Scientist: The target is the bacterial ribonuclease VapC: MPSILVDTGPLYAMADQDDDWHARVVGFLKRSQAELIVSIAVLPEAAYLLATHLGLEAEQKLIHSFVNGEMTLEHLTLQDLQRTLELLNRYAAARIGFVDAAVVATAERLRISRILTTDRRDFSLIRPRHCKAFELLP

The starting antibody Fv is: VH: QVQLVQSGAEVKKPGASVKVSCKASGYTSTINSANWMRQAPGQGLEWMGWIKPNYGGNTYADKFQGRVTFTLDTSISTAYMELSRLRSDDTAVYYCARARGPLRGFEYWGQGTLVTVSS VL: DVVMTQSPLSLPVTLGQPASISCRSSQSLLFYKRKNFLHWYLQKPGQSPQLLIYLASNRASGVPDRFSGSGSGTDFTLKISRVEAEDVGVYYCMQSVFAPPTFGQGTKLEIK

Predicted complex (target, then binder):
């Protein structure tokens, strides 16, 4: 069962029924049995978006999904941070951010080629080391 | 296309309460959230809070905490704002509004409801 | 709360001439995916506000291309390349990075 790295966008969209991506993300997650892996770099960003746009209960529900094992939290290693620096430098003109670069570095280390994201443009620009291109989901 | 239709103008005395409704219509069968703003005569827009019951519940701006209540009736696609202990400086047009996620501003606005508070 | 400061507050303009409205935020609005969470609204006389520009520079559906938004961080500008009669009204900026969302004071655009 191949693992999926989950970006901030889907974490927000699954919680907000008014979000343009809600139906697509929820539909995909209902059909998938893949392990959902979330980088620690994503968590503060997702938690802040949920708290500021949906309120504190939404933030708490996100945290509960890790505590109850629905999603797996993946920490950053020093190797990930070194790779993150390389990616930020390589894609400086495209202005990718720390979180995107950290997700890519984590994907490379874990050999994950599948990313659940609502930001198809940013991840399609990045050429990972471990595969020809990311499969962008939903 | 989504439309937000609000209840009609109201005249109230100081100390009373007012309940403004906001009904969603168009292709959607439910209303899952609402933001509330107001605009005093000749003045700017002021956010009062939101209701997002599935995930976030009610958030009230500090100024209105304790005087305002938001409710939602999804069976008739209607949001409500109730403001109590009205004062003359609560005279304003009250708006409901809705966004389509965190990357959009308030894309849908009701037509506004004038509430006049006078003795 | 984040303070949004608009300038000018009153903007008389001759038909067909350009107009420019400034909005300054007390805190940076750059956040998620390097986007500026700054939106512009137009409230025409007797109407509710309508979304004009979202995320600093994106025109909402149906908004003419004579409207453009720019800026990043704390300083933002709305420009109208050629003012038309239907552009009369009050323009508001609003930030959505920090709770609560906050509006500028408004800029009243009038035809001279």
């Amino acid at each position: 069962m191949p693992s999926i790295l989950v970006d901030t966008g889907p974490l927000y969209a699954m919680a907000d029924q008014d979000d343009d991506w809600h139906a697509r993300v929820v539909g995909f997650l209902k059909r998938s049995q893949a392990e959902l892996i979330v980088s620690i770099a994503v968590l503060p960003e997702a938690a802040y978006l949920l708290a500021t746009h949906l309120g504190l209960e939404a933030e708490q529900k996100l945290i509960h999904s890790f505590v109850n094992g629905e999603m797996t939290l993946e920490h950053l290693t020093l190797q990930d941070l070194q790779r993150t620096l390389e990616l930020l430098n390589r894609y400086a003109a495209a202005r990718i951010g720390f979180v995107d670069a950290a997700v890519v570095a984590t994907a490379e280390r874990l050999r994950i080629s599948r990313i659940l994201t609502t930001d198809r443009r940013d991840f399609s620009l990045i050429r990972p080391r471990h595969c020809k291109a990311f499969e962008l989901l939903p | 296309q989504v439309q937000l239709v609000q209840s009609g103008a109201e005249v109230k005395k100081p100390g009373a309460s007012v309940k403004v409704s906001c009904k969603a219509s168009g292709y959607t069968s439910t209303i899952n959230s609402a933001n509330w703003m107001r605009q005093a005569p000749g003045q700017g827009l002021e956010w009062m809070g939101w209701i997002k019951p599935n995930y976030g519940g009610n958030t009230y701006a500090d100024k209105f905490q304790g005087r305002v209540t938001f409710t939602l009736d999804t069976s008739i696609s209607t949001a409500y704002m109730e403001l109590s202990r009205l004062r003359s400086d609560d005279t304003a047009v009250y708006y409901c509004a809705r966004a389509r996620g965190p990357l959009r501003g308030f894309e849908y606005w009701g037509q506004g409801t004038l509430v006049t508070v006078s003795s | 709360d984040v303070v949004m400061t608009q300038s000018p507050l009153s903007l008389p303009v001759t038909l067909g001439q350009p107009a420019s409205i400034s909005c300054r935020s007390s805190q940076s609005l750059l956040f998620y995916k390097r986007k500026n969470f700054l939106h512009w609204y137009l409230q025409k006389p007797g109407q509710s506000p309508q979304l004009l520009i979202y995320l600093a520079s994106n025109r909402a559906s149906g908004v003419p291309d004579r409207f453009s938004g720019s800026g990043s961080g704390t300083d933002f500008t709305l420009k109208i390349s050629r003012v038309e009669a239907e552009d009369v009204g009050v323009y508001y900026c609003m930030q959505s990075v920090f709770a609560p969302p906050t509006f500028g004071q408004g800029t009243k655009l009038e035809i001279k």

Every structure and binding outcome here comes from prediction rather than measurement.

Numbering each chain sequentially, do heavy-chain p.Tyr55Phe and light-chain p.Lys33His damage the interface?

Colleague: Tyr55 contacts target Ala15 and Ala58; Lys33 salt-bridges target Asp7, Asp100 and Asp119. Yes, predicted binding suffers greatly, so the start remains the reference. No reliable pose emerges, but mostly neutral histidine probably suits that acidic cluster poorly.

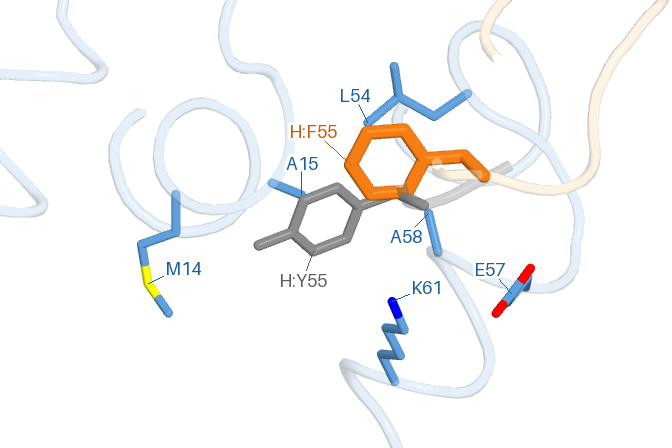
Heavy-chain p.Tyr55Phe near target Ala15 and Ala58, with the old side chain gray, the new orange and target residues blue. These views use one predicted model apiece and draw its polar contacts as dashes; a bond that most other predictions lack is treated as absent in the text.

Scientist: Would heavy-chain p.Ile31Ser and p.Asn54Gln destabilise the complex?

Colleague: Ile31 has no lasting contact; Asn54 hydrogen-bonds to target Gln17 and Lys61. No, the modelled complex is stabilised, and this becomes the reference. Ser31 hydrogen-bonds to target Asp18 and Gln54 rests against Gln17. Either may suit this polar loop better.

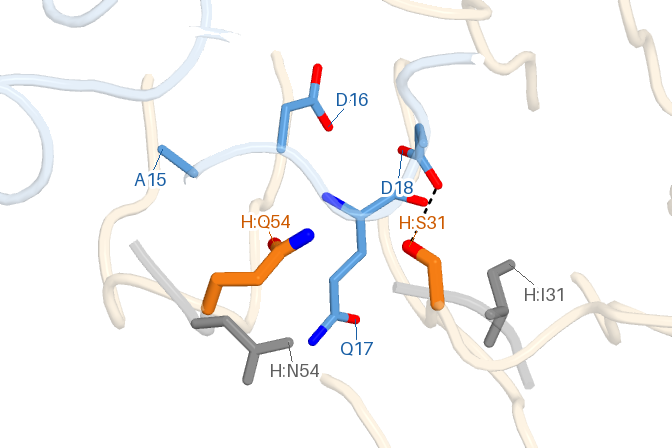
Heavy-chain p.Ile31Ser and p.Asn54Gln beside target Gln17 and Asp18.

Scientist: Heavy-chain p.Arg100Asn with light-chain p.Tyr32Lys would impair recognition. True?

Colleague: Arg100 salt-bridges target Asp20; Tyr32 lies against target Thr8, Glu45 and Leu49 and hydrogen-bonds to Gly9's backbone. True, predicted recognition is severely impaired. Without a dependable pose, losing either the charge or the ring could be responsible.

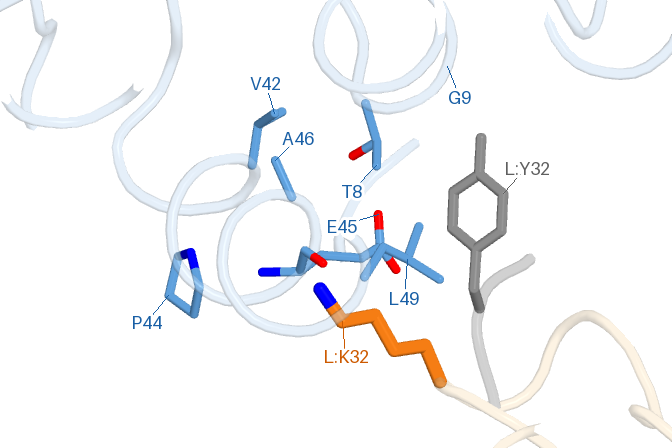
Light-chain p.Tyr32Lys, overlaid on the reference pose, near target Thr8, Glu45 and Leu49.

Scientist: Are heavy-chain p.Lys52Arg and p.Tyr55Val bad news for binding?

Colleague: Both original residues touch target Leu54, and Tyr55 also covers Ala15, Glu57, Ala58 and Lys61. Yes, predicted binding suffers. Arg52 adds a salt bridge to target Asp18, but Val55 keeps only Leu54 and Ala58, suggesting valine is too small for this patch.

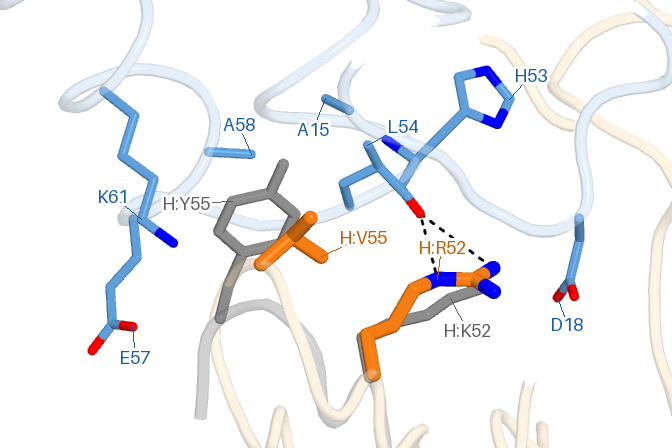
Heavy-chain p.Lys52Arg and p.Tyr55Val with target Asp18, Leu54 and Ala58.

Scientist: Would light-chain p.Tyr32Asn and p.Val97His be worth keeping?

Colleague: Tyr32 sits against target Thr8, Glu45 and Leu49; Val97's backbone hydrogen-bonds to target Tyr48. No, predicted binding declines sharply. The pose is uncertain, though asparagine probably cannot replace the ring's broad surface.

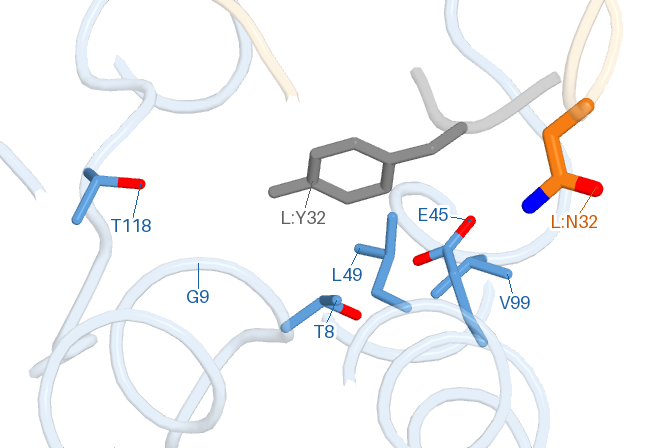
Light-chain p.Tyr32Asn, overlaid on the reference pose, near target Glu45 and Leu49.

Scientist: Can you tell whether heavy-chain p.Trp50Ile and light-chain p.Phe37Ile damage the interface?

Colleague: Trp50 covers target His53 and Leu54; Phe37 meets target Leu49. Yes, binding is expected to suffer badly. No convincing pose results; perhaps isoleucines leave gaps where rings cover this helix.

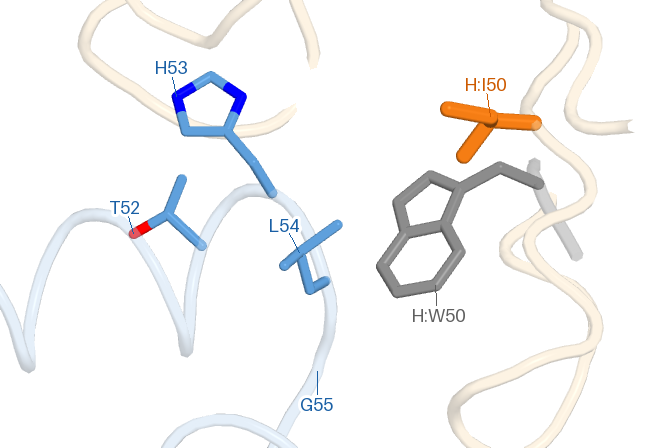
Heavy-chain p.Trp50Ile beside target His53 and Leu54.

Scientist: Would you expect heavy-chain p.Ser31Lys and light-chain p.Tyr32Val to destabilise the complex?

Colleague: Ser31 bonds to target Asp18; Tyr32 contacts target Thr8, Gly9, Glu45 and Leu49. Yes, the modelled complex is strongly destabilised. Lys31 finds no steady partner and Val32 loses Thr8 and Gly9, so both may contribute.

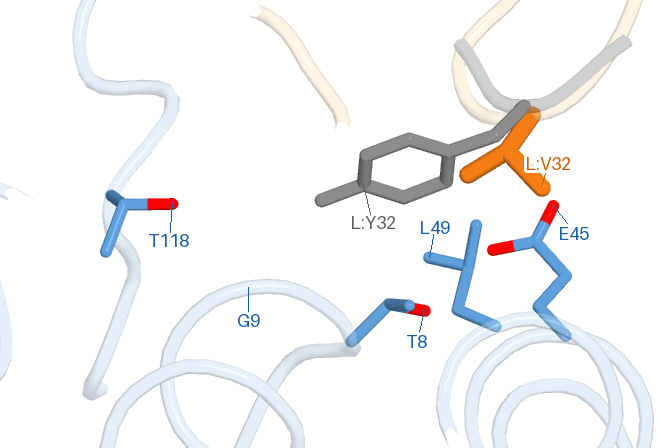
Light-chain p.Tyr32Val with target Thr8, Gly9, Glu45 and Leu49.

Scientist: Heavy-chain p.Ser33Gly with p.Tyr55Thr would impair recognition. True?

Colleague: Ser33 hydrogen-bonds to target Asp18; Tyr55 spans target Ala15 and the patch around Ala58. True, predicted recognition weakens. Thr55 reaches only target Glu57 and Leu54's backbone. Asp18 loses contacts with heavy-chain positions 31, 33 and 98, which probably adds to the cost.

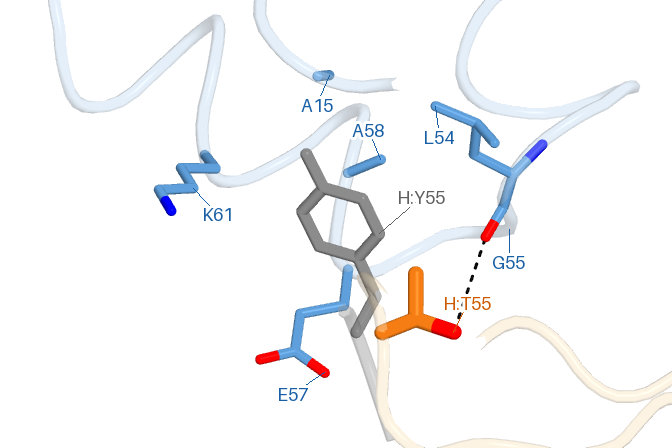
Heavy-chain p.Tyr55Thr near target Leu54 and Glu57.

Scientist: Frankly, are light-chain p.Tyr32Lys and p.Arg34Ser bad news?

Colleague: Tyr32 meets target Thr8, Glu45 and Leu49; Arg34 lies along target Arg95, Ile96 and Gly97. Yes, predicted binding falls steeply, with no trustworthy pose. Any relief of repulsion between the arginines apparently cannot offset the lost packing.

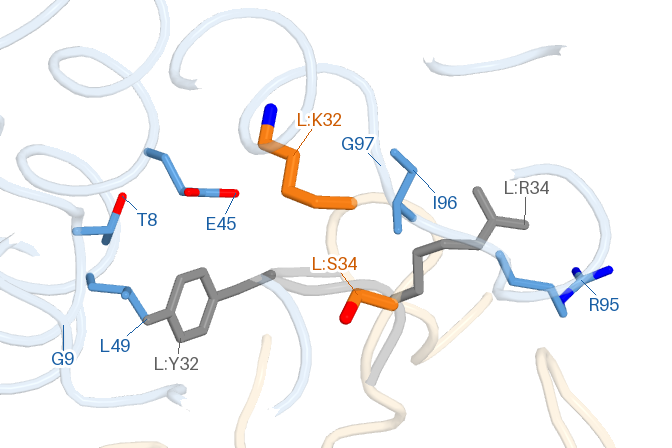
Light-chain p.Tyr32Lys and p.Arg34Ser, overlaid on the reference pose, near target Glu45 and Arg95.

Scientist: If adopted, would light-chain p.Val97Leu and p.Ala99Leu be worth keeping?

Colleague: Val97's backbone bonds to target Tyr48; Ala99 grazes target Thr52. Yes, predicted binding improves, making this the reference. Leu97 keeps the bond and now presses against Tyr48, Leu99 still only grazes Thr52, and light-chain Lys35 gains a salt bridge to target Asp119. The extra packing and charge pairing may both help.

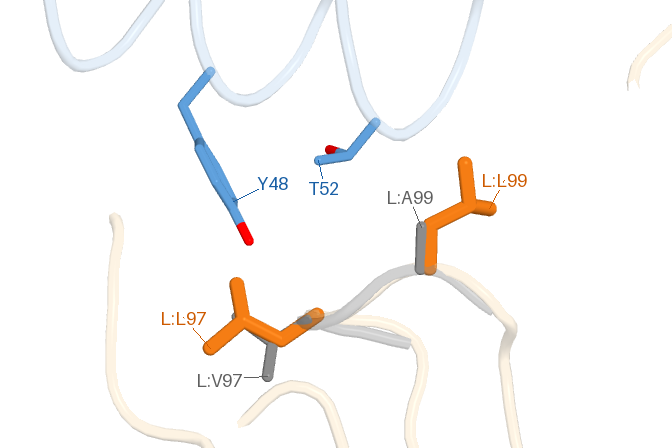
Light-chain p.Val97Leu and p.Ala99Leu beside target Tyr48 and Thr52.

Scientist: Do heavy-chain p.Gly56Asn and p.Asn58Ile damage the interface?

Colleague: Gly56's backbone hydrogen-bonds to target Glu57; Asn58 lacks a steady partner. No, predicted binding holds about level, and the reference stays. Asn56 bonds and packs with Glu57, while Ile58 remains unengaged. Nearby gains and losses seem to cancel.

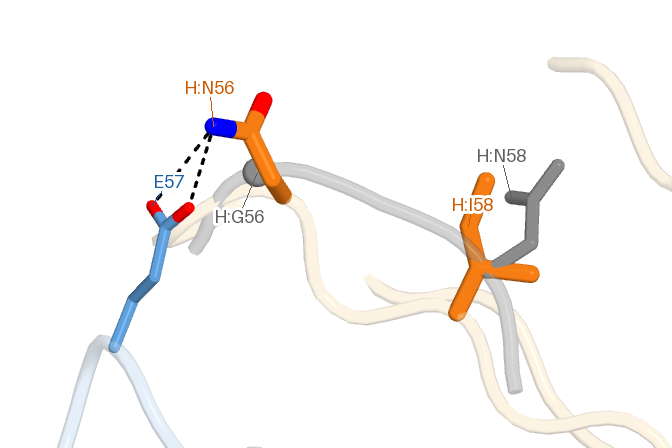
Heavy-chain p.Gly56Asn and p.Asn58Ile with target Glu57.

Scientist: Would heavy-chain p.Gly101Lys and light-chain p.Lys33His destabilise the complex?

Colleague: Gly101 skims target Tyr12 and the Asp18 loop; Lys33 salt-bridges target Asp7 and Asp100. Yes, the modelled complex is far less stable. Lys101 pairs with target Asp20, but His33 merely brushes target Arg95 and Gly97. Leaving the acidic cluster probably outweighs the new bridge.

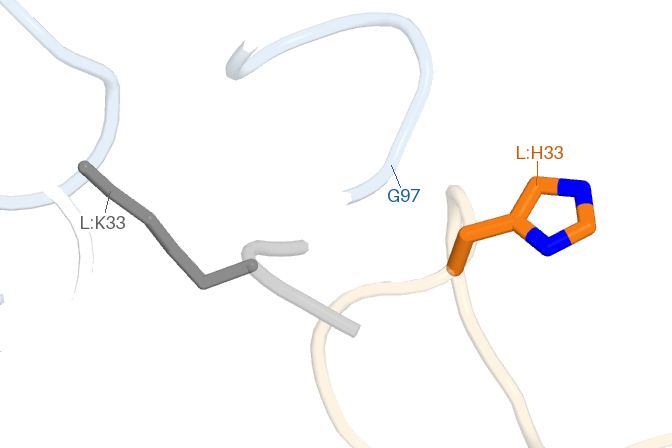
Light-chain p.Lys33His near target Gly97, with the reference binder overlaid on the new pose.

Scientist: Heavy-chain p.Gly56Asn with p.Pro102Phe would impair recognition. True?

Colleague: Gly56 bonds to target Glu57; Pro102 touches target Tyr12 and His53. Not true; predicted recognition improves, and this becomes the reference. Asn56 keeps the backbone bond, while Phe102 adds target Leu49 to proline's contacts. The larger ring plausibly fills hydrophobic space, though neither substitution appears alone.

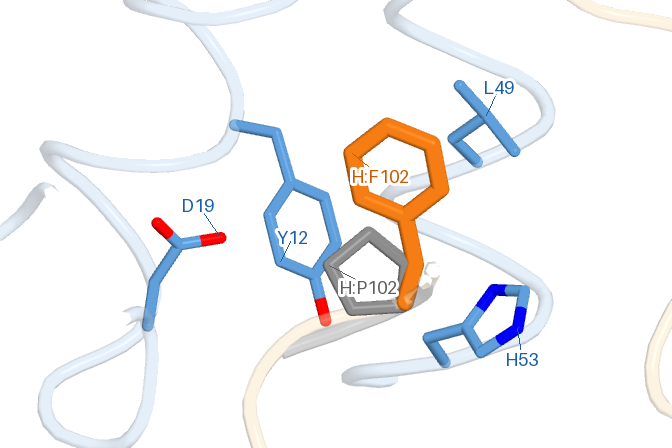
Heavy-chain p.Pro102Phe among target Tyr12, Leu49 and His53.

Scientist: Are heavy-chain p.Gln54Leu and p.Gly101Thr bad news?

Colleague: Gln54 touches target Gln17 and hydrogen-bonds to Ala15's backbone; Gly101 shares a backbone hydrogen bond with target Asp18. Yes, predicted binding drops. Leu54 hardly reaches Ala15 or Gln17, and Thr101 bonds to target Asp19 instead. Losing either original hydrogen bond could matter.

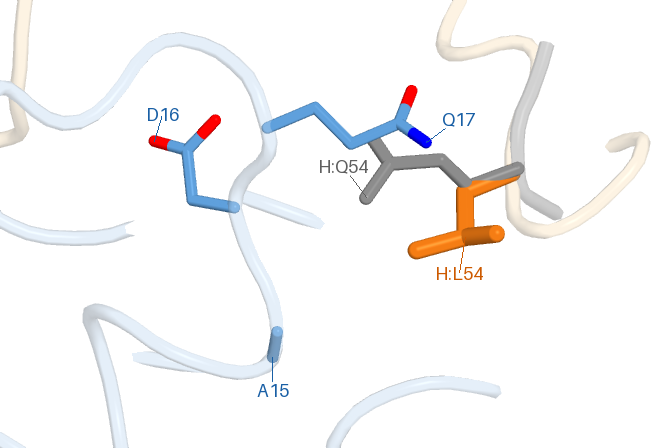
Heavy-chain p.Gln54Leu beside target Ala15 and Gln17.

Scientist: Would heavy-chain p.Ser31Gly and p.Arg104Lys be worth keeping?

Colleague: Ser31 bonds to target Asp18; Arg104 has no persistent contact. Not especially; predicted binding barely changes, so the reference stands. Gly31 only skims target Gln17 and Asp18, and Lys104 stays unengaged, suggesting serine's bond is dispensable here.

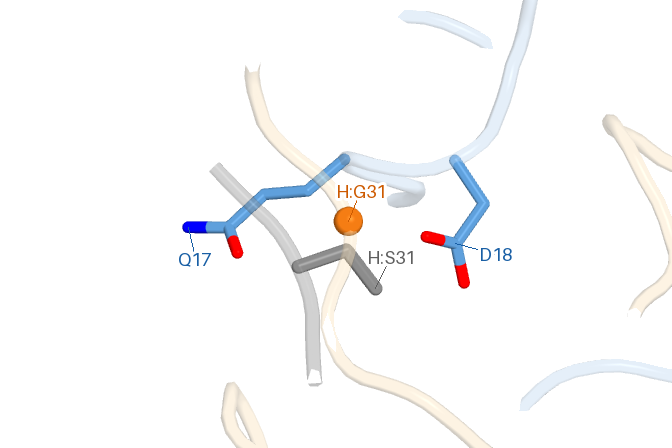
Heavy-chain p.Ser31Gly near target Gln17 and Asp18.

Scientist: Do heavy-chain p.Tyr55Leu and p.Arg100Lys damage the interface?

Colleague: Tyr55 bonds to target Ala15's backbone and covers Leu54, Glu57 and Ala58; Arg100 pairs with target Asp20. Yes, binding is expected to suffer. Lys100 preserves the salt bridge, whereas Leu55 retains only Leu54, making tyrosine's loss the likelier cause.

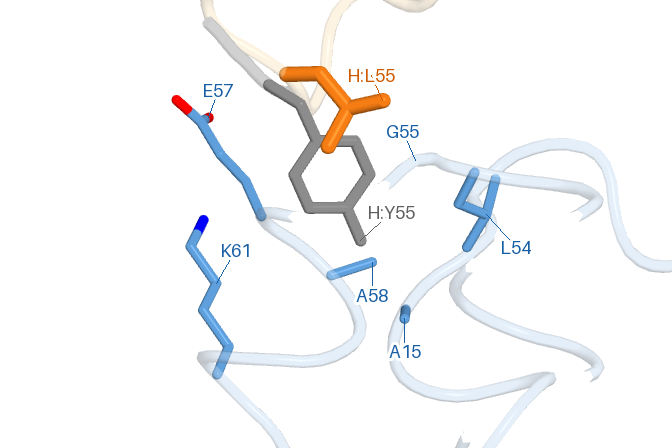
Heavy-chain p.Tyr55Leu with target Ala15, Leu54 and Ala58.

Scientist: Would heavy-chain p.Arg100Lys and light-chain p.Phe37Leu destabilise the complex?

Colleague: Arg100 salt-bridges target Asp20; Phe37 rests on target Leu49. Yes, the modelled complex is destabilised. Lys100 again holds Asp20, but Leu37 loses Leu49 and scarcely reaches target His53. Lost packing may explain it, although a cost from lysine remains possible.

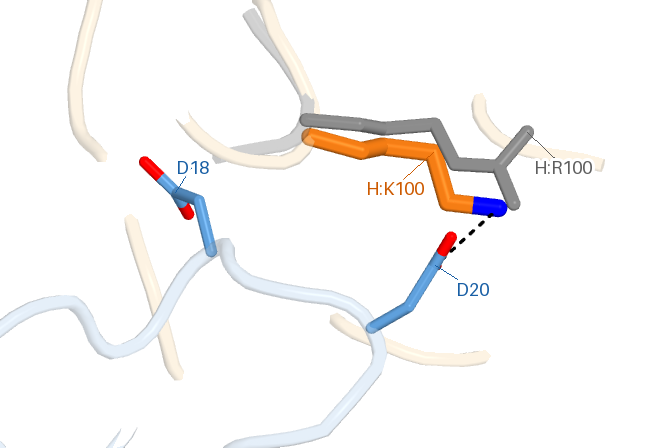
Heavy-chain p.Arg100Lys beside target Asp18 and Asp20.

Scientist: Which design comes out best?

Colleague: It carries heavy-chain p.Ile31Ser, p.Asn54Gln, p.Gly56Asn and p.Pro102Phe with light-chain p.Val97Leu and p.Ala99Leu. Its interface is confidently modelled, and its predicted binding far exceeds the start's: VH: QVQLVQSGAEVKKPGASVKVSCKASGYTSTSNSANWMRQAPGQGLEWMGWIKPQYNGNTYADKFQGRVTFTLDTSISTAYMELSRLRSDDTAVYYCARARGFLRGFEYWGQGTLVTVSS VL: DVVMTQSPLSLPVTLGQPASISCRSSQSLLFYKRKNFLHWYLQKPGQSPQLLIYLASNRASGVPDRFSGSGSGTDFTLKISRVEAEDVGVYYCMQSLFLPPTFGQGTKLEIK

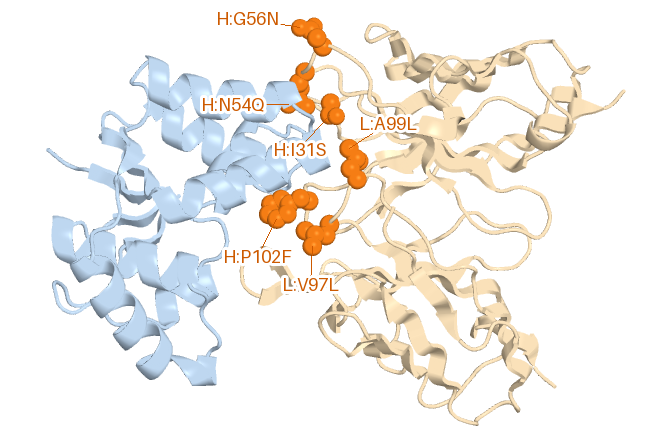
The final complex, with the target pale blue, the binder pale orange and substituted side chains as orange spheres.

Scientist: What does this target want from a binder?

Colleague: The substitutions come in pairs, so individual roles are inferred. The predictions favor aromatic rings against the target's helices: heavy-chain Trp50, Tyr55 and Phe102, and light-chain Tyr32 and Phe37, with light-chain Leu97 adding hydrophobic contact.

They also favor positive charges facing the target's aspartates, from light-chain Lys33 and Lys35 and heavy-chain Arg100, and hydrogen bonds to target Ala15 and Asp18, from heavy-chain Gln54, Ser33 and Gly101's backbone. Heavy-chain positions 58 and 104 appear more tolerant.

Avoid replacing heavy-chain Tyr55 or light-chain Tyr32, shrinking the other rings, or swapping light-chain Lys33 for histidine: every variant doing so is predicted to bind worse.